# Nanobody binding to a DUF4258 domain-containing protein from Lentzea

Target sequence: MDHLHRIEYRRRKPSGALDLELVEEVVDHGWYIRKGEEWRRHYTLECAHDFLSRTETKAGTFAVSVWRDGVRVCTVAMEWSPTKG

Starting nanobody (VHH) sequence: EVQLVESGGGLVQAGESLRLSCAASGSISSFFAAGWYRQPPGKQREGVAAIFRLGWIDYAESVKGRFAISKANAKNTVYLQMNSLRPEDTAVYYCKVELQRRQYWGQGTQVTVSS

Modelled complex:
């Protein structure tokens, strides 16, 4: 059964505020070989790195949240930097 | 379009090893994920192992400790080392990759493990 993921990217501003900057909606096609909280964190970081790279997003600190079928299943904090060539 | 070609399948006895290869037509360093699935006779296709771009690896519980996934970016190839093979590992094994949220599959390679 396919599952809908909504992934929200909130940038931390100097004020400390978290502003929603980017959203990706994807169907999960079964990369889940096992389930658990550690899996959720790793998957979220992998998704974030891939998406922020593809969108050429500027460096910053993000809170990244994943909703699966409308239920939030993970939020991670990450530092993002574009890879230079 | 990504083309995938699996190789390395065959007939082996229980306890032996095989190494599967999946050669990709694109740069595998760009793939979000690469992995192996298998379809045992008369059963649904199931996930076996996956390796993600940042290096995270996941295995099905039934193969953990016996199988190892790896990739060689310079060769654009993903591998599955299968040790201590059992008859229940008999299946068609498929390579799957994801690039830019699109899924690509190989045509499969048969692995048969006799007791």
């Amino acid at each position: 059964m396919d599952h809908l993921h909504r992934i929200e990217y909130r940038r931390r501003k100097p004020s400390g505020a978290l502003d929603l900057e980017l959203v990706e909606e994807v169907v999960d096609h079964g990369w889940y070989i096992r389930k658990g909280e550690e899996w959720r964190r790793h998957y979220t970081l992998e998704c974030a790195h891939d998406f922020l790279s593809r969108t050429e997003t500027k460096a910053g600190t993000f809170a990244v949240s994943v909703w699966r079928d409308g239920v939030r299943v993970c939020t991670v904090a990450m530092e993002w930097s574009p890879t230079k060539g | 379009e990504v083309q995938l070609v699996e190789s390395g399948g065959g007939l082996v006895q229980a306890g032996e090893s095989l190494r599967l290869s999946c050669a990709a037509s694109g740069s595998i360093s760009s793939f979000f994920a690469a992995g192996w699935y298998r379809q045992p006779p008369g059963k649904q296709r199931e996930g076996v192992a996956a390796i993600f771009r940042l290096g995270w690896i996941d295995y099905a519980e039934s193969v953990k400790g016996r199988f190892a996934i790896s990739k060689a970016n310079a060769k654009n190839t993903v591998y599955l080392q299968m040790n201590s093979l059992r008859p229940e590992d008999t299946a068609v094994y498929y390579c799957k990759v994801e690039l830019q949220r699109r899924q690509y599959w190989g045509q499969g390679t048969q692995v048969t493990v006799s007791s």

All structures and effects on binding described here are computed predictions, not measurements.

## The surface around target W31

Round 1 introduces A50Y in CDR2 and E98Q in CDR3, and the result is a large predicted decline in binding. In the starting binder, A50 and E98 both rest against target W31, and E98 also hydrogen bonds to it. The variant cannot be placed reliably on the target, so its contacts are unknown. Tyrosine may be too bulky beside the tryptophan, though either change could be responsible. The starting design remains the reference, the best design so far and the one on which each round builds.

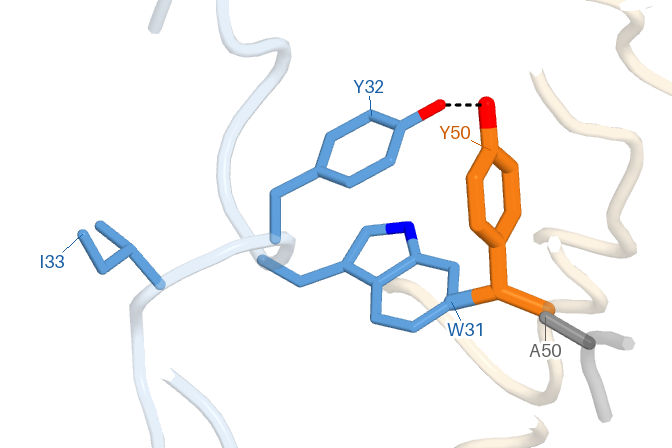
A50Y is shown beside target W31, Y32 and I33, with the old side chain in gray, the new one in orange and target residues in blue. In every panel, a dashed line is a polar contact in that particular model; the description keeps to bonds found in a majority of the models.

In round 2, the E98I and Q100W variant is predicted to be strongly affinity-reducing. Binder I98 lies against target H29 and W31, but its hydrocarbon side chain cannot keep glutamate's hydrogen bond to W31. Binder W100 contacts target R54, as the glutamine does. Elsewhere, binder Y37 reaches target W31, while binder D58 loses its hydrogen bond to the backbone of target R34. The added nonpolar contact may not repay the lost polar bonds, and neither change is kept.

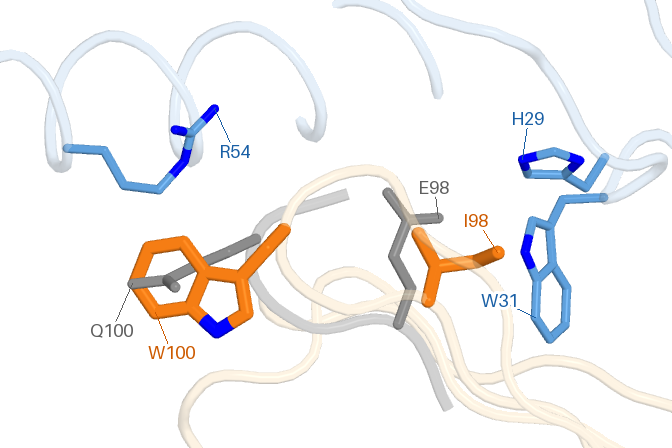
E98I and Q100W are shown with target H29, W31 and R54.

## The acidic patches at target D50 and E24

When R53K and Y59R are introduced into CDR2 in round 3, the modelled complex is tighter. Like the arginine it replaces, binder K53 forms a salt bridge with target D50 and a backbone hydrogen bond to target E46. Binder position 59 only grazes target I33 and R34, whether it is tyrosine or arginine. These contacts do not explain the gain or show which change supplies it. Both are carried into the new reference.

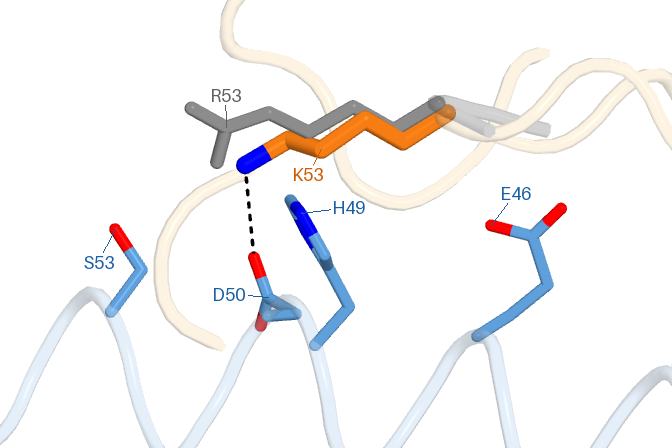
R53K is shown with target E46, H49, D50 and S53.

For predicted binding, round 4's pairing of A50Y and R101E is highly detrimental. In the reference, binder R101 in CDR3 forms a salt bridge with target E24 and lies against target V26, close to the like charge of target R54. The variant has no dependable pose. Glutamate could be repelled by target E24, but A50Y, next to target W31, also features in the loss of round 1, so the cause is unresolved. Both changes are dropped.

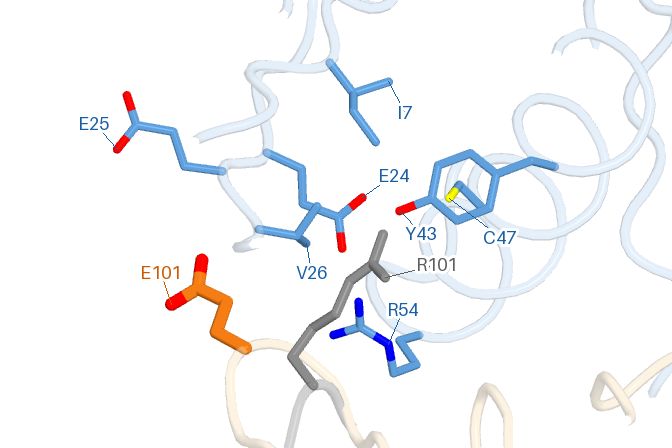
R101E is shown among target residues including E24, V26 and R54.

## CDR2 and the helix at target E46

What L54S and I57L do to binding in round 5, relative to the reference, is reduce it, according to the prediction. Binder L54 nestles against target E46 and H49 and bonds to E46 through its backbone. Serine still hydrogen bonds to E46 but gives up the packing, and binder K53 loses its backbone bond to the same glutamate. Binder position 57 makes no lasting contact in either form, so the loss of leucine is the likelier cause. The reference stands.

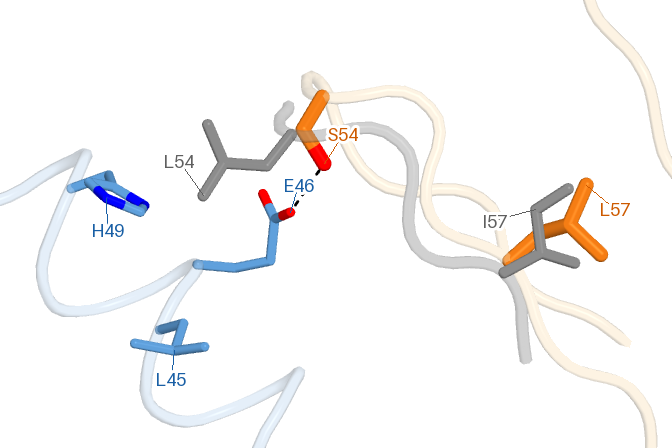
L54S and I57L are shown with target L45, E46 and H49.

A33T in CDR1 and L54M, applied in round 6, yield what is expected to be a much looser binder. Methionine reproduces leucine's contacts with target E46 and H49. Binder T33, however, lacks alanine's contact with target W31. Binder F52 and K96 also leave that tryptophan, and K96 loses its hydrogen bond to the backbone of target H29, while binder D58 gains contact with target W39. The disturbance centres on W31, which hints at the threonine without clearing the methionine. Neither is retained.

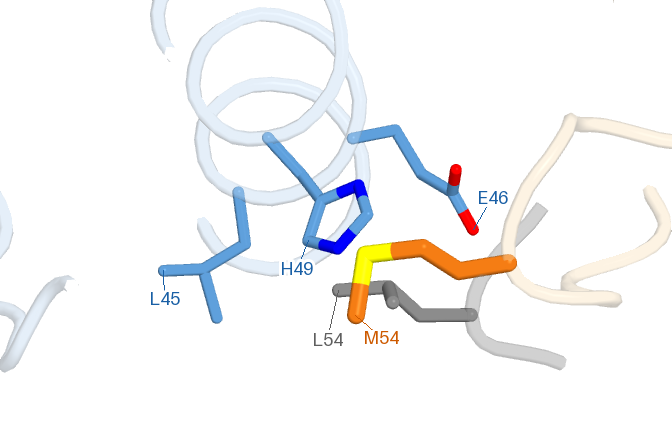
L54M is shown with target L45, E46 and H49.

## The target loop from W31 to R34

Introduce L54S with D58S, as round 7 does, and what you get is a steep decline in computed binding. Binder S54 again sheds the packing on the target helix, and binder K53 again loses its backbone bond to target E46. In the current reference, binder D58 lies against target I33 and R34 and hydrogen bonds to their backbone, whereas the shorter serine hardly reaches them. A new salt bridge from binder E61 to target R34 and contact between binder K96 and target H29 do not compensate. The drop exceeds that of round 5, suggesting an extra cost for withdrawing from the loop. The pair is discarded.

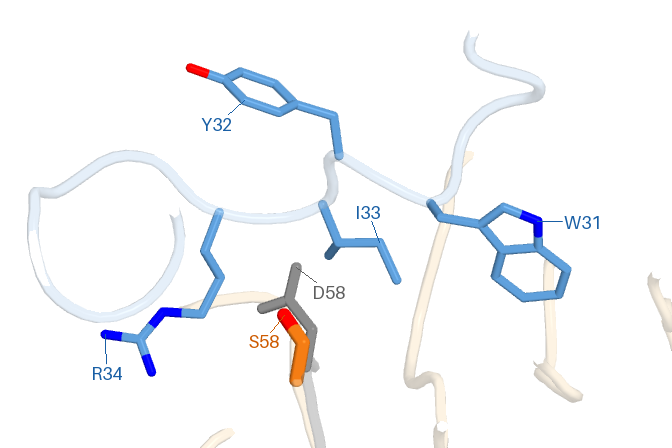
D58S is shown with target W31, Y32, I33 and R34.

For the binder in complex with the target, round 8's A33V and D58N variant is affinity-enhancing in the prediction. Binder V33 brushes target Y32, where alanine rests on W31. Binder N58, similar to aspartate in size but uncharged, trades the bonds to target I33 and R34 for packing against Y32. Binder F52 also moves from target W31 to Y32, binder W56 gains target Y43, and the binder's framework residue Y37 meets W31. Binder A50 eases away from W31, and binder K96 loses its bond to the backbone of target H29.

A better fit against the target's aromatic side chains plausibly outweighs the lost hydrogen bonds, though neither change can be credited alone. Both join K53 and R59 in the reference.

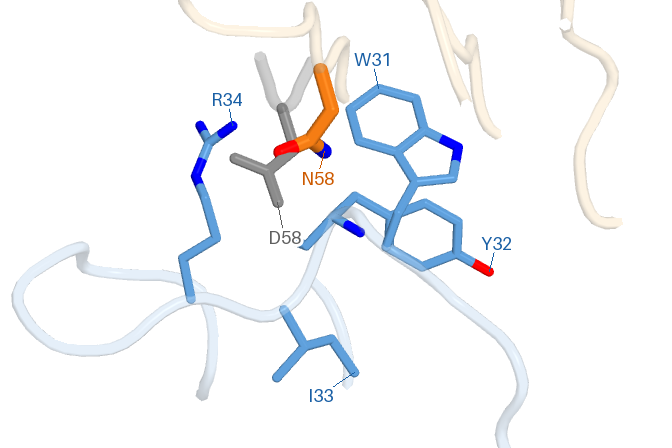
D58N is shown with target W31, Y32, I33 and R34.

When V33R and G55P are introduced in round 9, the modelled complex is far weaker. In the reference, binder V33 sits at the edge of target Y32, and the backbone of binder G55 hydrogen bonds to target E46. No trustworthy arrangement emerges for the variant. Proline has no backbone NH to donate, and arginine may not fit where valine does, so either could be disruptive. The reference is unchanged.

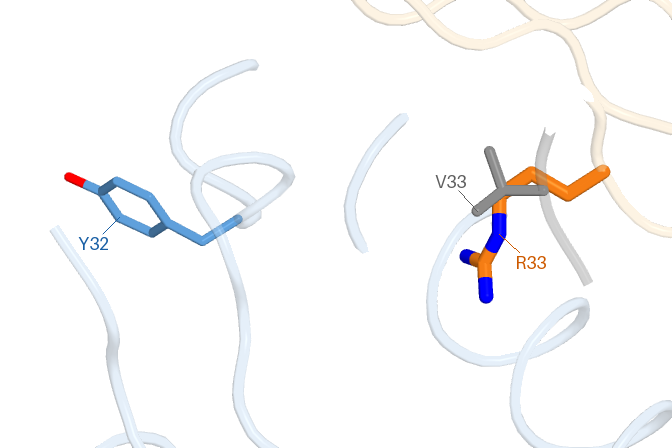
V33R is shown beside target Y32.

## The target's helical face and its flanks

In round 10, L54Y with N58W is severely detrimental to predicted binding. Binder L54 now lies against target L45 as well as E46 and H49; tyrosine gives up L45 but reaches target D50 and hydrogen bonds to it. Binder W58 leaves target Y32 for K35 and W39, and the binder shifts its position on the target. Binder V33 gains target W31, and binder A50 and F52 gain target W39. Meanwhile binder F32 parts from target D50, F52 from target Y32, and the backbone of binder K53 from target E46. The larger rings seem to win new contacts by displacing established ones, and they are not kept.

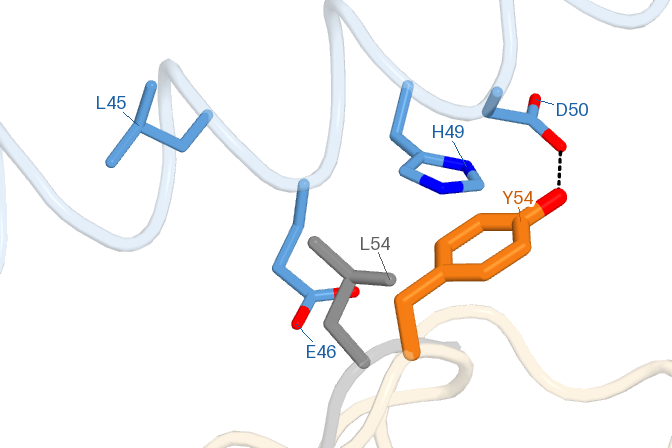
L54Y is shown with target L45, E46, H49 and D50.

What L54I and R101Q do to computed binding in round 11 is reduce it sharply. Binder I54 keeps leucine's contacts with target L45, E46 and H49. Binder Q101 stays against target V26 but, being neutral, cannot form arginine's salt bridge with target E24. Nearby, binder Q100 loses target R54 and binder Q103 gains target H29. The missing salt bridge is the most evident explanation, although isoleucine's different branching may also matter. The reference holds.

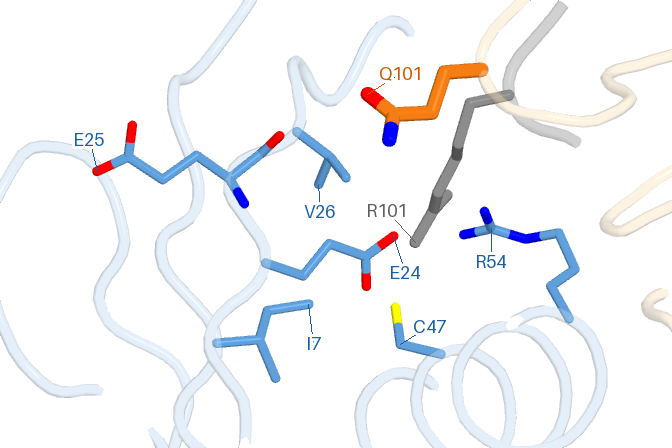
R101Q is shown among target residues including E24, V26 and R54.

F52Y and N58M, applied in round 12, yield a far looser binder in the prediction. In the reference, binder F52 and N58 both press on target Y32. Binder Y52 retains only target E46, and binder M58 turns to target W31 and W39. Binder A50 returns to W31, while binder L54 loses target L45. The loss of packing on Y32 may be the cost, which would agree with round 8. Neither change goes forward.

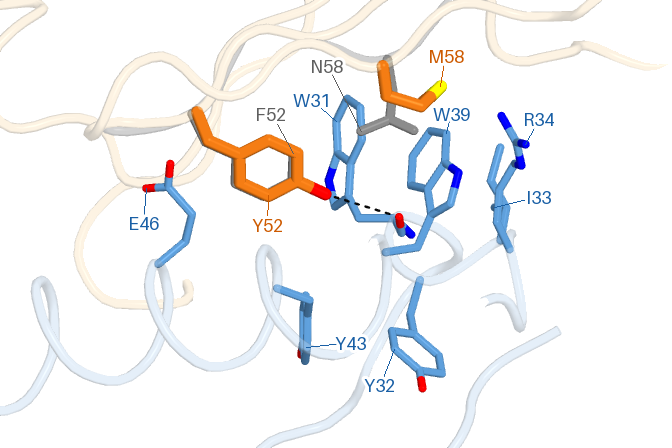
F52Y and N58M are shown among target residues including W31, Y32, W39 and E46.

Round 13 introduces K53Y and G55K, and predicted binding falls a long way. Binder Y53 keeps the backbone bond to target E46 but exchanges lysine's salt bridge with target D50 for contact with target H49. Binder K55 lacks glycine's backbone bond to E46, perhaps because the turn needs a conformation that glycine adopts more easily. Binder V33 and A50 gain target W31 and binder N58 gains target W39, while binder F52 and W56 lose target Y32 and Y43, respectively. Both changes remove a polar link to the helix, so both may contribute, and both are dropped.

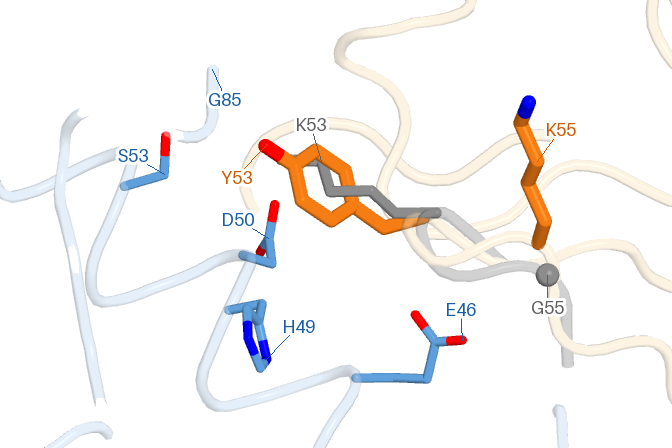
K53Y and G55K are shown among target residues including E46, H49 and D50.

The L54P and R59V variant of round 14 is computed to be strongly affinity-reducing. In the reference, binder L54 and R59 make backbone hydrogen bonds to target E46 and R34, respectively. The variant's placement is too uncertain for its contacts to be read. Proline would remove the backbone donor at position 54 and constrain the turn, a plausible cause, although the effect of valine is not separated. The reference stays.

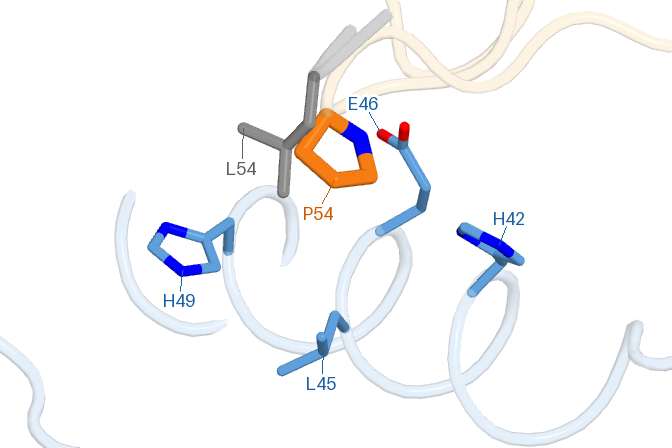
L54P is laid onto the reference pose beside target H42, L45, E46 and H49.

## The strand at target E24 and the loop that follows

When S30G in CDR1 and R101K are introduced in round 15, the complex is expected to be much weaker. Binder position 30 only skims target D50 before and after. Binder K101 keeps the positive charge, yet leaves target E24 and V26 to bond with the backbone of target E25 and lie against target R54. Binder Q103 gains packing and a hydrogen bond at target H29, binder A50 gains target W31, and binder L54 loses target L45. Arginine's reach and broad guanidinium group may matter beyond its charge, though glycine could also loosen CDR1. Neither change is adopted.

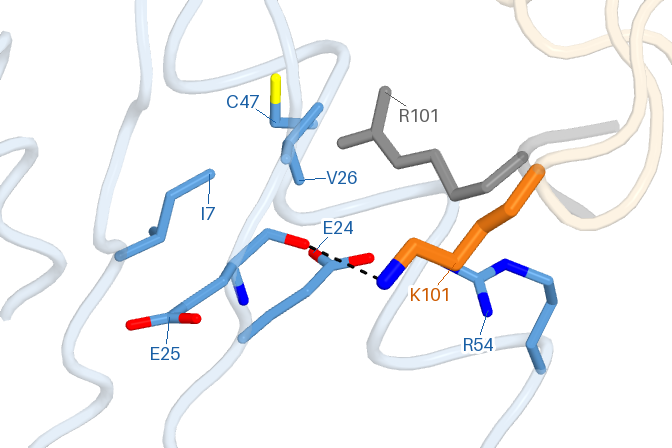
R101K is shown among target residues including E24, E25, V26 and R54.

For modelled binding, A50E with N58G in round 16 is highly detrimental. Binder A50 lightly touches target W31 and Y32, whereas glutamate presses against W31, possibly at the cost of burying a charge. Binder G58 has no side chain to lay on target Y32 and scarcely meets target I33. Binder L54 and W56 lose packing on target L45 and E46, respectively, while binder Q103 gains target H29. Either change could account for the loss, and the reference is retained.

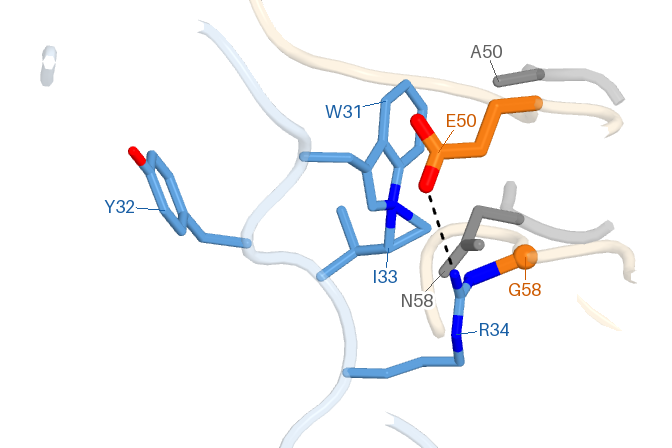
A50E and N58G are shown with target W31, Y32, I33 and R34.

## The whole interface

The best design is the one from round 8. It carries A33V, R53K, D58N and Y59R, and is predicted to bind far better than the starting nanobody, with a confidently modelled interface.

Final sequence: EVQLVESGGGLVQAGESLRLSCAASGSISSFFVAGWYRQPPGKQREGVAAIFKLGWINRAESVKGRFAISKANAKNTVYLQMNSLRPEDTAVYYCKVELQRRQYWGQGTQVTVSS

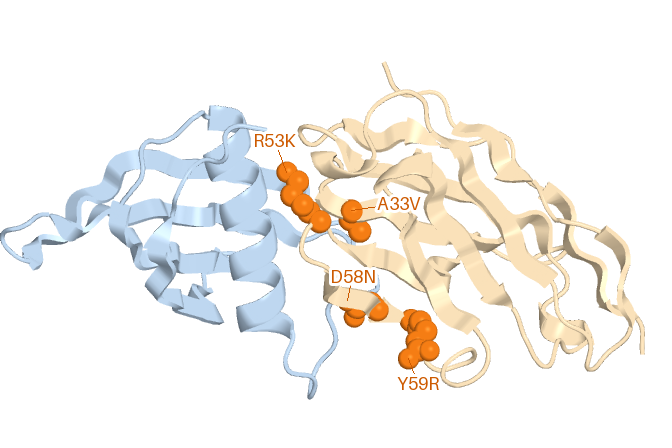
The final complex shows the target in pale blue and the binder in pale orange, with side chains that differ from the start as orange spheres.

The predictions favor a binder whose CDR2 backbone, from K53 through W56, hydrogen bonds to target E46. Along that turn they favor a positive side chain at 53 facing target D50, leucine at 54 against target L45 and H49, and glycine at 55. Binder W56 lies against target W39, H42 and Y43, and binder F32 against target E46, C47 and D50, although neither aromatic residue is varied here.

At the target loop, the favored arrangement has binder F52 and N58 on target Y32, binder Y37 on target W31 and the backbone of binder R59 bonded to target R34, with small nonpolar residues at binder positions 33 and 50. In CDR3, arginine at 101 is favored for pairing with target E24, with binder Q100 against target R54.

The predictions disfavor designs with bulky or charged residues at binder 33 or 50, proline in the CDR2 turn, much larger or smaller side chains at 58, or tyrosine at 52 or 53. Even conservative replacements of binder L54, E98 and R101 appear only in designs predicted to bind less well. Because every change is tested in a pair, these preferences for single positions remain inferences.